# Tuning a minibinder against a TipAS domain protein

The target was a TipAS antibiotic-recognition domain-containing protein.

Target sequence: MVRPEAGTAALEHEIMAERASSLNAAEARVKKAVAGLASGADRQHWLEEARQAVWAYFVQRELIGFRRHHEVIQDLNIPSEVLAGLGASPAKGK

Starting binder, 68 residues: NREILLRLIIKRRRLMEEQFEKLVRRIIRFIRRNAPDDEELRREIERKIEEIREEAEENFLRFLRRLQ

The predicted pose of the binder on its target:
């Protein structure tokens, strides 16, 4: 007979899967924006998008317990120009 | 600058709430697919959802303390 602990384990697995799915989506947004910025076209659009995507990604990482972002900055080749502008959203400055 | 800080606090709160809602919807979908008539599991899930809510609030308060 399955005990409540076994049902709890399945629930924990679903929670972990949702968190991974959300992080993967946020990471994909960062990858697209960084690639857009590297293309050299529509620079202001991609710079703003990259800053917003990276900010949201870091917040989502922090919500699930990550405290440092150095490894993902290196792995995703996030430019220092993007990092320098985190928190300074032009759309929110109004 | 106080206005920029308030906007960051609000944006972070909204993102936290969005992620919590996504999680709850996934949990409900999981119940409907796998154990729709298991009342004991439903009660356990309600307790777990409340635990996750409390953890999210603690995370937010920790963020606020870092701003000081």
């Amino acid at each position: 007979m399955v005990r409540p602990e076994a049902g709890t384990a399945a629930l924990e697995h679903e929670i972990m899967a949702e968190r991974a799915s959300s992080l993967n989506a946020a990471e994909a947004r960062v990858k697209k924006a960084v690639a857009g910025l590297a293309s050299g076209a529509d620079r202001q659009h991609w710079l703003e998008e990259a800053r917003q995507a990276v900010w949201a990604y870091f917040v989502q990482r922090e919500l699930i317990g990550f405290r440092r972002h150095h490894e993902v900055i290196q792995d995703l080749n996030i430019p220092s120009e993007v990092l320098a502008g985190l928190g300074a959203s032009p759309a929110k400055g109004k | 600058n106080r206005e920029i800080l308030l906007r960051l606090i609000i944006k972070r709160r909204r993102l936290m709430e969005e992620q919590f809602e996504k999680l709850v919807r996934r949990i409900i979908r999981f119940i409907r697919r796998n154990a729709p008539d298991d009342e004991e599991l439903r009660r356990e899930i309600e307790r777990k959802i409340e635990e996750i809510r409390e953890e999210a609030e603690e995370n937010f308060l920790r963020f606020l303390r870092r701003l000081q």

All structures and binding effects described here came from prediction rather than measurement.

## Mutant 1: positions 22 and 44

Next to the starting binder, a mutant with isoleucine in place of Lys22 and lysine in place of Glu44 was predicted to bind far worse, and was dropped. Lys22 had only grazed the target's Glu18 and Ser22, and Glu44 its Thr8. No reliable complex emerged, and such light contacts did not explain why.

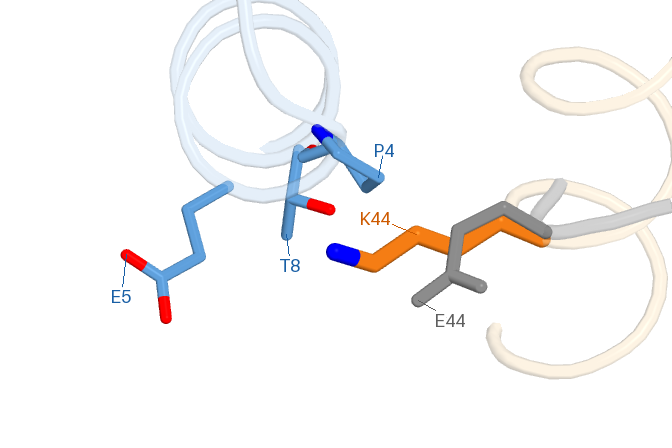
Lysine in place of Glu44, overlaid on the parent's pose near target Pro4, Glu5 and Thr8, with the old side chain gray, the new orange and the target blue. In every panel, a dashed line is a polar contact in that particular model; the text goes by what most predictions agree on, which may be fewer bonds.

## Mutant 2: position 26

Lysine in place of Arg26 sharply reduced predicted binding and was not kept. Arg26 had formed salt bridges with the target's Glu14 and Glu18 while resting against Ala17. Lysine preserved the charge but gave no dependable pose, suggesting that bridging both glutamates took arginine's longer reach and broad guanidinium group.

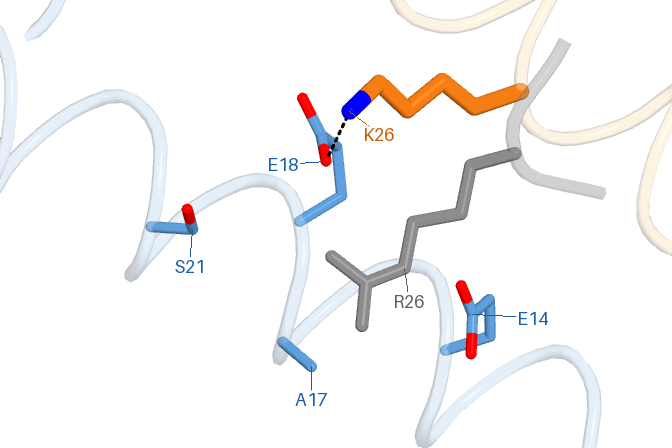
Lysine in place of Arg26, with target Glu14, Ala17 and Glu18.

## Mutant 3: positions 8 and 40

Introducing arginine in place of Leu8 and aspartate in place of Glu40 decreased predicted affinity, so the parent sequence stayed. Arg8 kept leucine's contact with the target's Gly87, hydrogen-bonded to its backbone and reached Trp55. The shorter Asp40, however, lost hold of the target's Pro4. Either mutation could have been responsible.

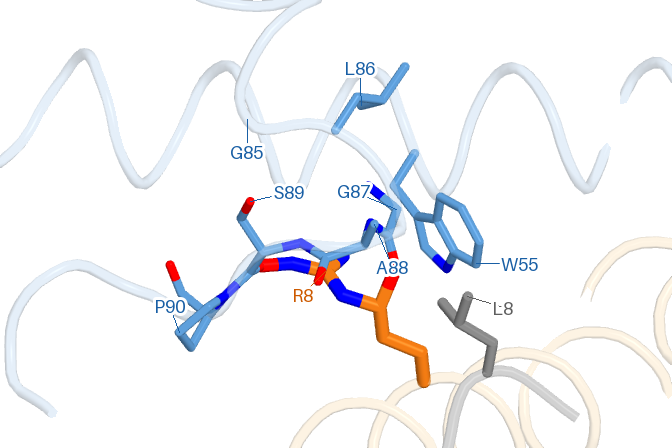
Arginine in place of Leu8, with target Trp55, Leu86 and Gly87.

## Mutant 4: positions 15 and 59

Asparagine in place of Leu15, with aspartate in place of Asn59, was expected to cut affinity severely, and both were discarded. Leu15 had nestled against the target's Ala56, Val59 and Gln60, and Asn59 had hydrogen-bonded to the backbone of its Glu62. No convincing pose formed, perhaps because a largely greasy patch received a polar group, or a glutamate gained an acidic neighbor.

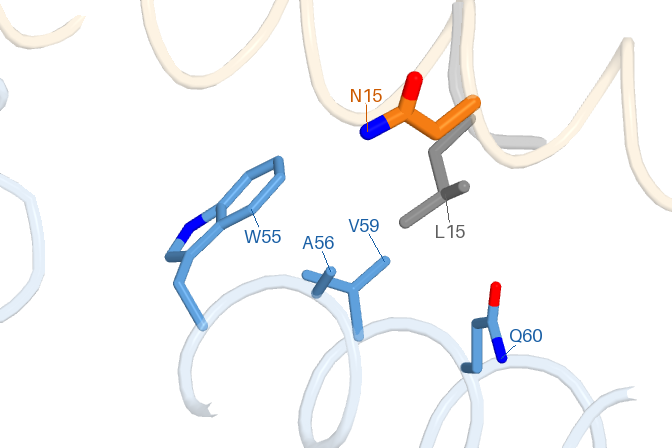
Asparagine in place of Leu15, overlaid on the parent's pose near target Ala56, Val59 and Gln60.

## Mutant 5: position 56

Carrying methionine in place of Ala56, the binder improved in predicted binding and became the parent sequence. Neither side chain, on the binder's second helix, touched the target consistently, so the contacts left this gain unexplained.

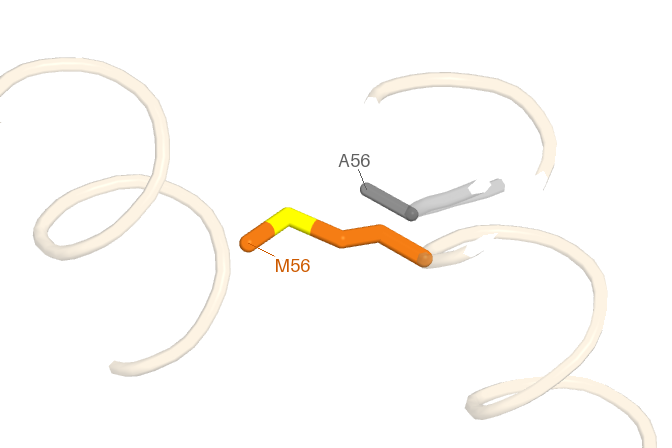
Methionine in place of Ala56, with no target residue near enough to draw.

## Mutant 6: position 22

Compared with the parent sequence, the mutant with arginine in place of Lys22 was predicted to bind better, and it took over. Lysine had just brushed the target's Glu18, whereas arginine lay against it, plausibly suiting this acidic stretch. The binder's Glu44 also gained a hydrogen bond to the target's Thr8.

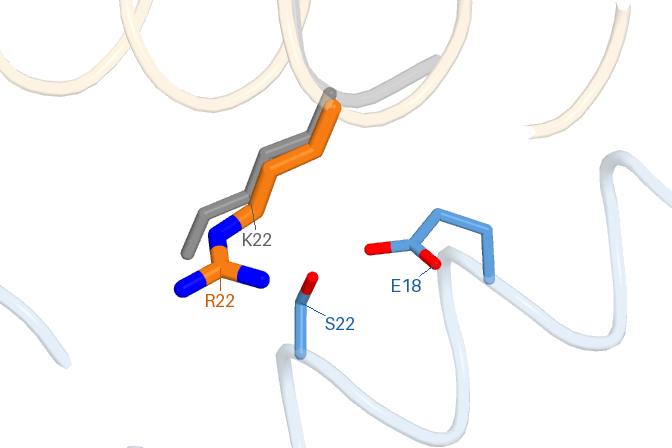
Arginine in place of Lys22, with target Glu18 and Ser22.

## Mutant 7: positions 8 and 26

The computed effect of tyrosine in place of Leu8 and proline in place of Arg26 was a steep drop in binding, and neither was retained. Leu8 had touched the target's Trp55 and Gly87, but the mutant found no reliable pose. Proline was the likelier cause, since it disrupts helices and could not replace Arg26's salt bridges.

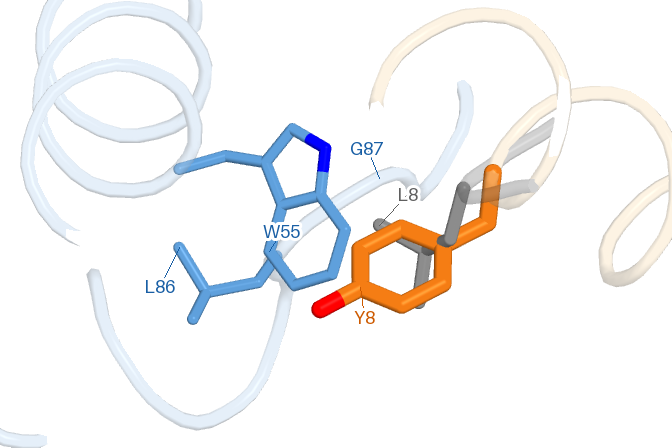
Tyrosine in place of Leu8, overlaid on the parent's pose near target Trp55, Leu86 and Gly87.

## Mutant 8: positions 12 and 23

Putting tyrosine in place of Arg12 and isoleucine in place of Leu23 increased predicted affinity, and both were carried forward. Tyr12 still lay against the target's Trp55 and Val59, but met Glu62 with a hydrogen bond instead of a salt bridge. A ring tipped with a hydroxyl plausibly suited that mixed surface. Ile23 kept leucine's contacts with the target's Ile15 and Glu18, and neither mutation was tested alone.

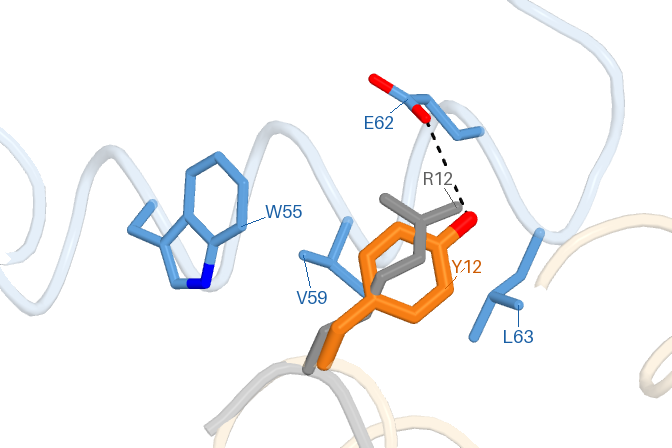
Tyrosine in place of Arg12, with target Trp55, Val59 and Glu62.

## Mutant 9: positions 15 and 23

Incorporating phenylalanine in place of Leu15 and leucine in place of Ile23 was expected to reduce affinity, so the parent sequence stood. Leu23 touched the same residues as before, while Phe15 spread beyond the target's Ala56 and Val59 to Trp55, Gln60 and Leu63. The binder's Tyr12 and Gln19 each lost a hydrogen bond, hinting that the ring crowded its neighbors.

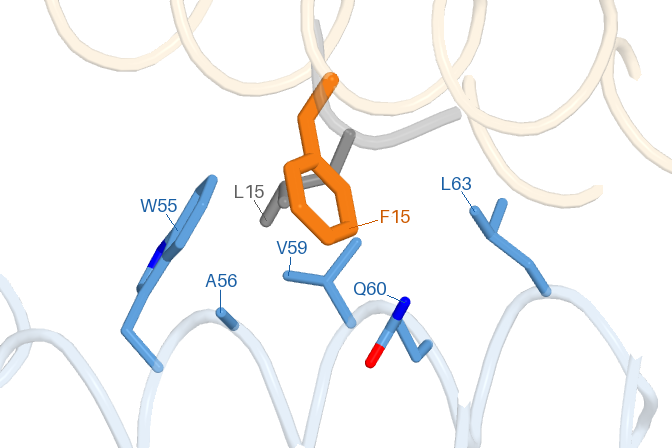
Phenylalanine in place of Leu15, with target Trp55, Ala56, Val59, Gln60 and Leu63.

## Mutant 10: position 30

With tyrosine in place of Phe30, the binder was essentially unchanged in predicted binding, and phenylalanine stayed. Both rings rested on the target's Ala10 and Glu14, and the added hydroxyl apparently found no useful partner.

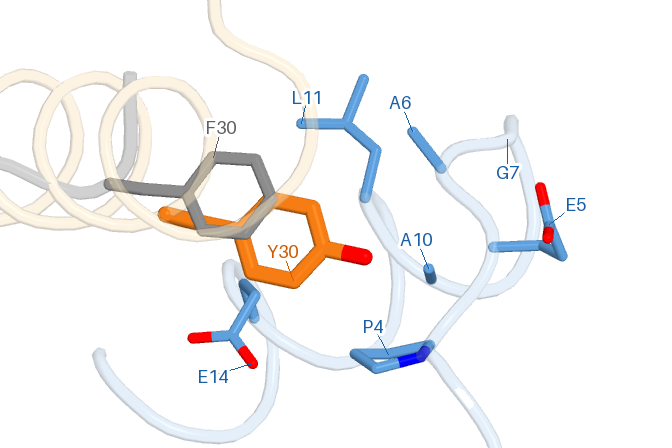
Tyrosine in place of Phe30, with target Ala10, Leu11 and Glu14.

## Mutant 11: positions 52 and 59

The mutant with valine in place of Ile52 and serine in place of Asn59 was predicted to bind better than the parent sequence, and replaced it. Valine loosened the contact with the target's Ile15. Where Asn59 had been only skimming the target, Ser59 hydrogen-bonded to the Glu62 backbone and met Leu63, as did the binder's Met56. Smaller side chains may have let the second helix settle closer there.

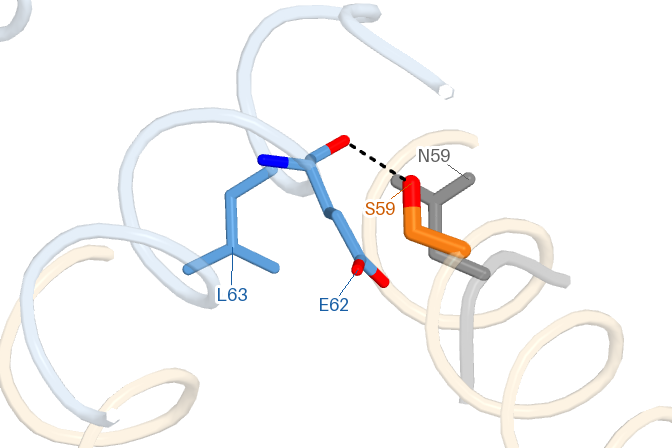
Serine in place of Asn59, with target Glu62 and Leu63.

## Mutant 12: positions 11 and 19

Tyrosines in place of Lys11 and Gln19 did essentially nothing to predicted binding and were not adopted. Tyr11 kept the contact with the target's Trp55 and added Lys92. Tyr19 covered more surface but gave up glutamine's hydrogen bond to the target's Ser22. With other contacts also shifting, gains and losses seemed to cancel.

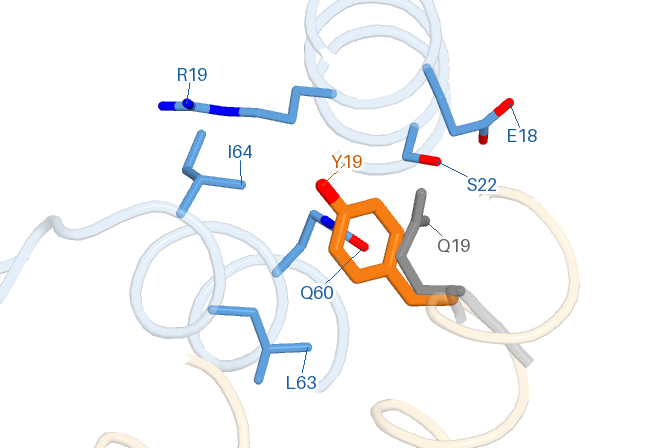
Tyrosine in place of Gln19, with target Arg19, Ser22, Gln60 and Leu63.

## Mutant 13: positions 27 and 62

Introducing tyrosine in place of Ile27 and aspartate in place of Arg62 lowered predicted affinity, and both were set aside. Asp62 turned a like-charge encounter with the target's Arg67 into a salt bridge, while Tyr27 left the target's Ile15 and hydrogen-bonded to its Gly7 backbone. But the binder shifted, losing first-helix contacts with the target's Gly87, which may have outweighed the new bonds.

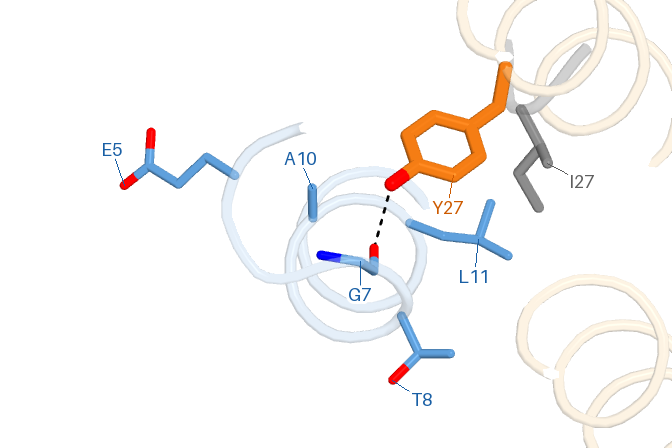
Tyrosine in place of Ile27, with the parent overlaid on the new pose near target Gly7, Ala10 and Leu11.

## Mutant 14: positions 63 and 66

Isoleucine in place of Phe63, together with tyrosine in place of Arg66, was expected to reduce affinity drastically, and the pair was dropped. Phe63 had leaned on the target's Trp55, and Arg66 had formed a salt bridge with its Glu62. Losing the aromatic contact, the charge pair or both could explain why no credible pose remained.

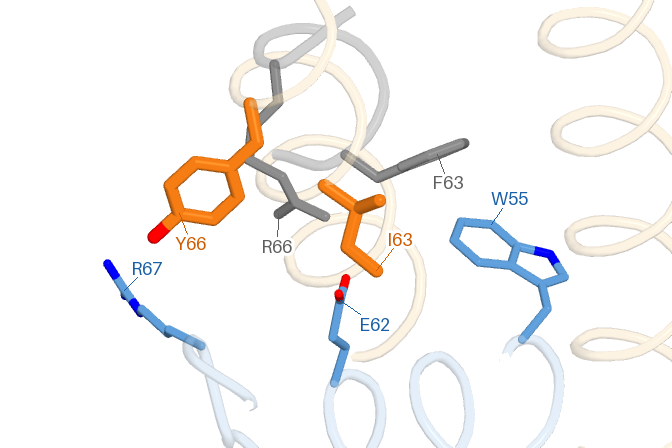
Isoleucine in place of Phe63 and tyrosine in place of Arg66, overlaid on the parent's pose near target Trp55, Glu62 and Arg67.

## Mutant 15: positions 45 and 48

Carrying phenylalanine in place of Ile45 and leucine in place of Lys48, the binder improved in predicted binding and became the parent sequence. Phe45 touched the target's Leu11 more lightly than isoleucine had. Leu48 gave up lysine's salt bridge to the target's Glu12 but stayed against that residue and Leu11, which the binder's Ile31 now also reached. A greasier surround for Leu11 may have compensated.

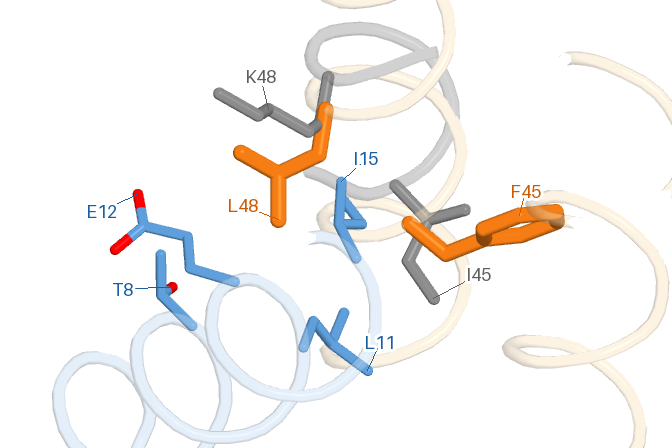
Leucine in place of Lys48 and phenylalanine in place of Ile45, with target Leu11, Glu12 and Ile15.

## Mutant 16: positions 22 and 30

Beside the parent sequence, a mutant with leucines in place of Arg22 and Phe30 was predicted to bind far worse, and was discarded. Arg22 had by now formed a salt bridge with the target's Glu18 and a hydrogen bond with its Ser22, while Phe30 covered its Ala10, Leu11 and Glu14. Leucine offered neither charge nor a broad ring, which might explain the lack of a dependable pose.

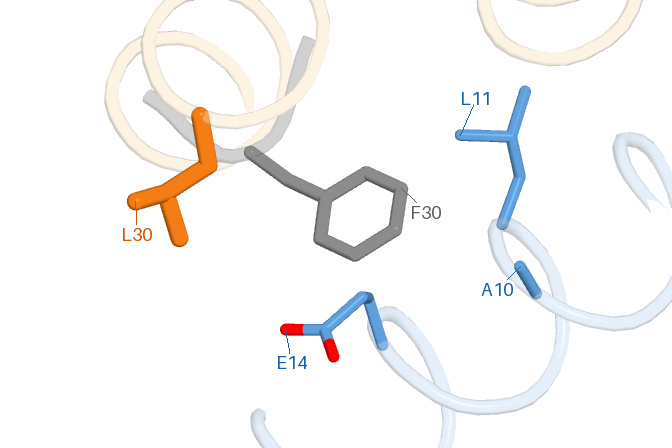
Leucine in place of Phe30, overlaid on the parent's pose near target Ala10, Leu11 and Glu14.

## Mutant 17: positions 59 and 63

The modelled effect of valine in place of Ser59 and tryptophan in place of Phe63 was a large loss of binding, so neither was kept. The binder moved, taking Val59 from the target's Glu62 and Leu63 to its Glu18, and Trp63 from its Trp55 to its Ile15. Losing serine's hydroxyl or enlarging the ring could each have unsettled the fit.

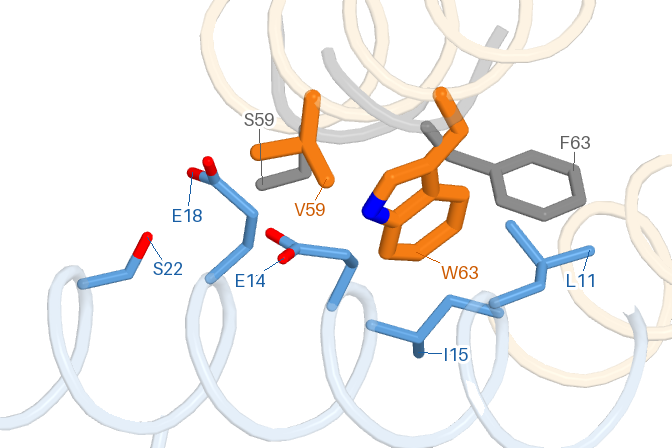
Tryptophan in place of Phe63 and valine in place of Ser59, with the parent overlaid on the new pose near target Ile15 and Glu18.

## Mutant 18: position 63

Introducing leucine in place of Phe63 greatly decreased predicted affinity, and the parent sequence stayed. This lone mutation left no reliable pose, suggesting that hydrophobicity was not enough beside the target's Trp55 and that phenylalanine's flat ring mattered.

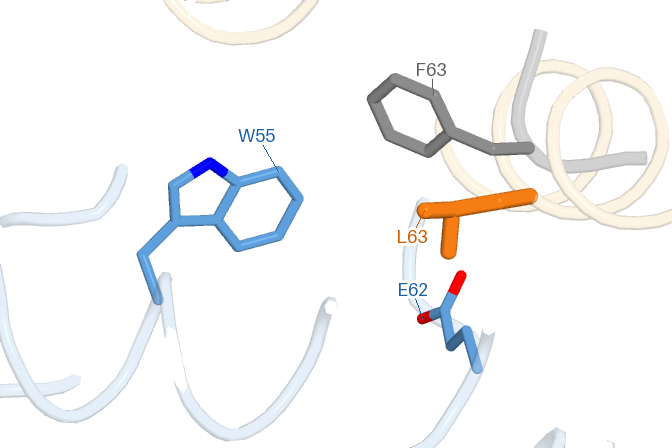
Leucine in place of Phe63, overlaid on the parent's pose near target Trp55 and Glu62.

## What the predictions favored

Mutant 15 was the best overall, with a confidently modelled interface and far better predicted binding than the starting binder. It had accumulated Tyr12, Arg22, Ile23, Phe45, Leu48, Val52, Met56 and Ser59.

Final sequence: NREILLRLIIKYRRLMEEQFERIVRRIIRFIRRNAPDDEELRREFERLIEEVREEMEESFLRFLRRLQ

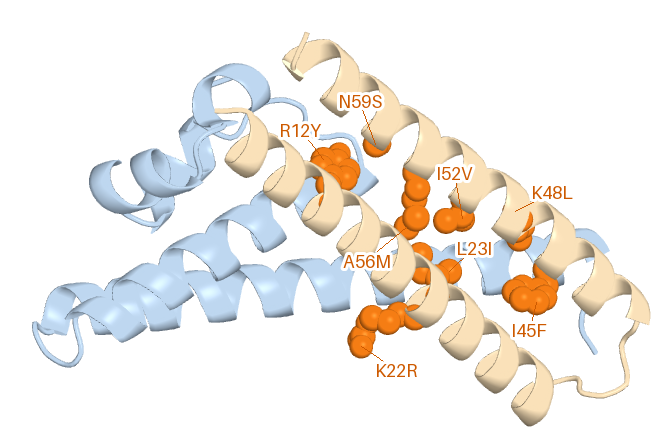
The final complex, with the target pale blue, the binder pale orange and side chains differing from the start as orange spheres.

The predictions favored arginines at binder positions 22 and 26, facing the target's acidic Glu14 and Glu18, and phenylalanine at 63 against its Trp55. Single mutations supported all three choices, as well as methionine at 56. At position 30, phenylalanine and tyrosine served about equally.

Paired mutations gave less certain support to leucine at 15 against the target's Ala56 and Val59, tyrosine at 12 and a small serine at 59 beside its Glu62, and hydrophobic side chains at 45 and 48 near its Leu11.

The clearest things to avoid were lysine at 26 and leucine at 63, however conservative they looked. Proline at 26, a polar or bulkier residue at 15, tyrosine at 27 and other replacements at 63 also fared poorly, though always alongside a second mutation. Extra contacts or a new salt bridge did not guarantee better predicted binding when the pose shifted or existing bonds were lost.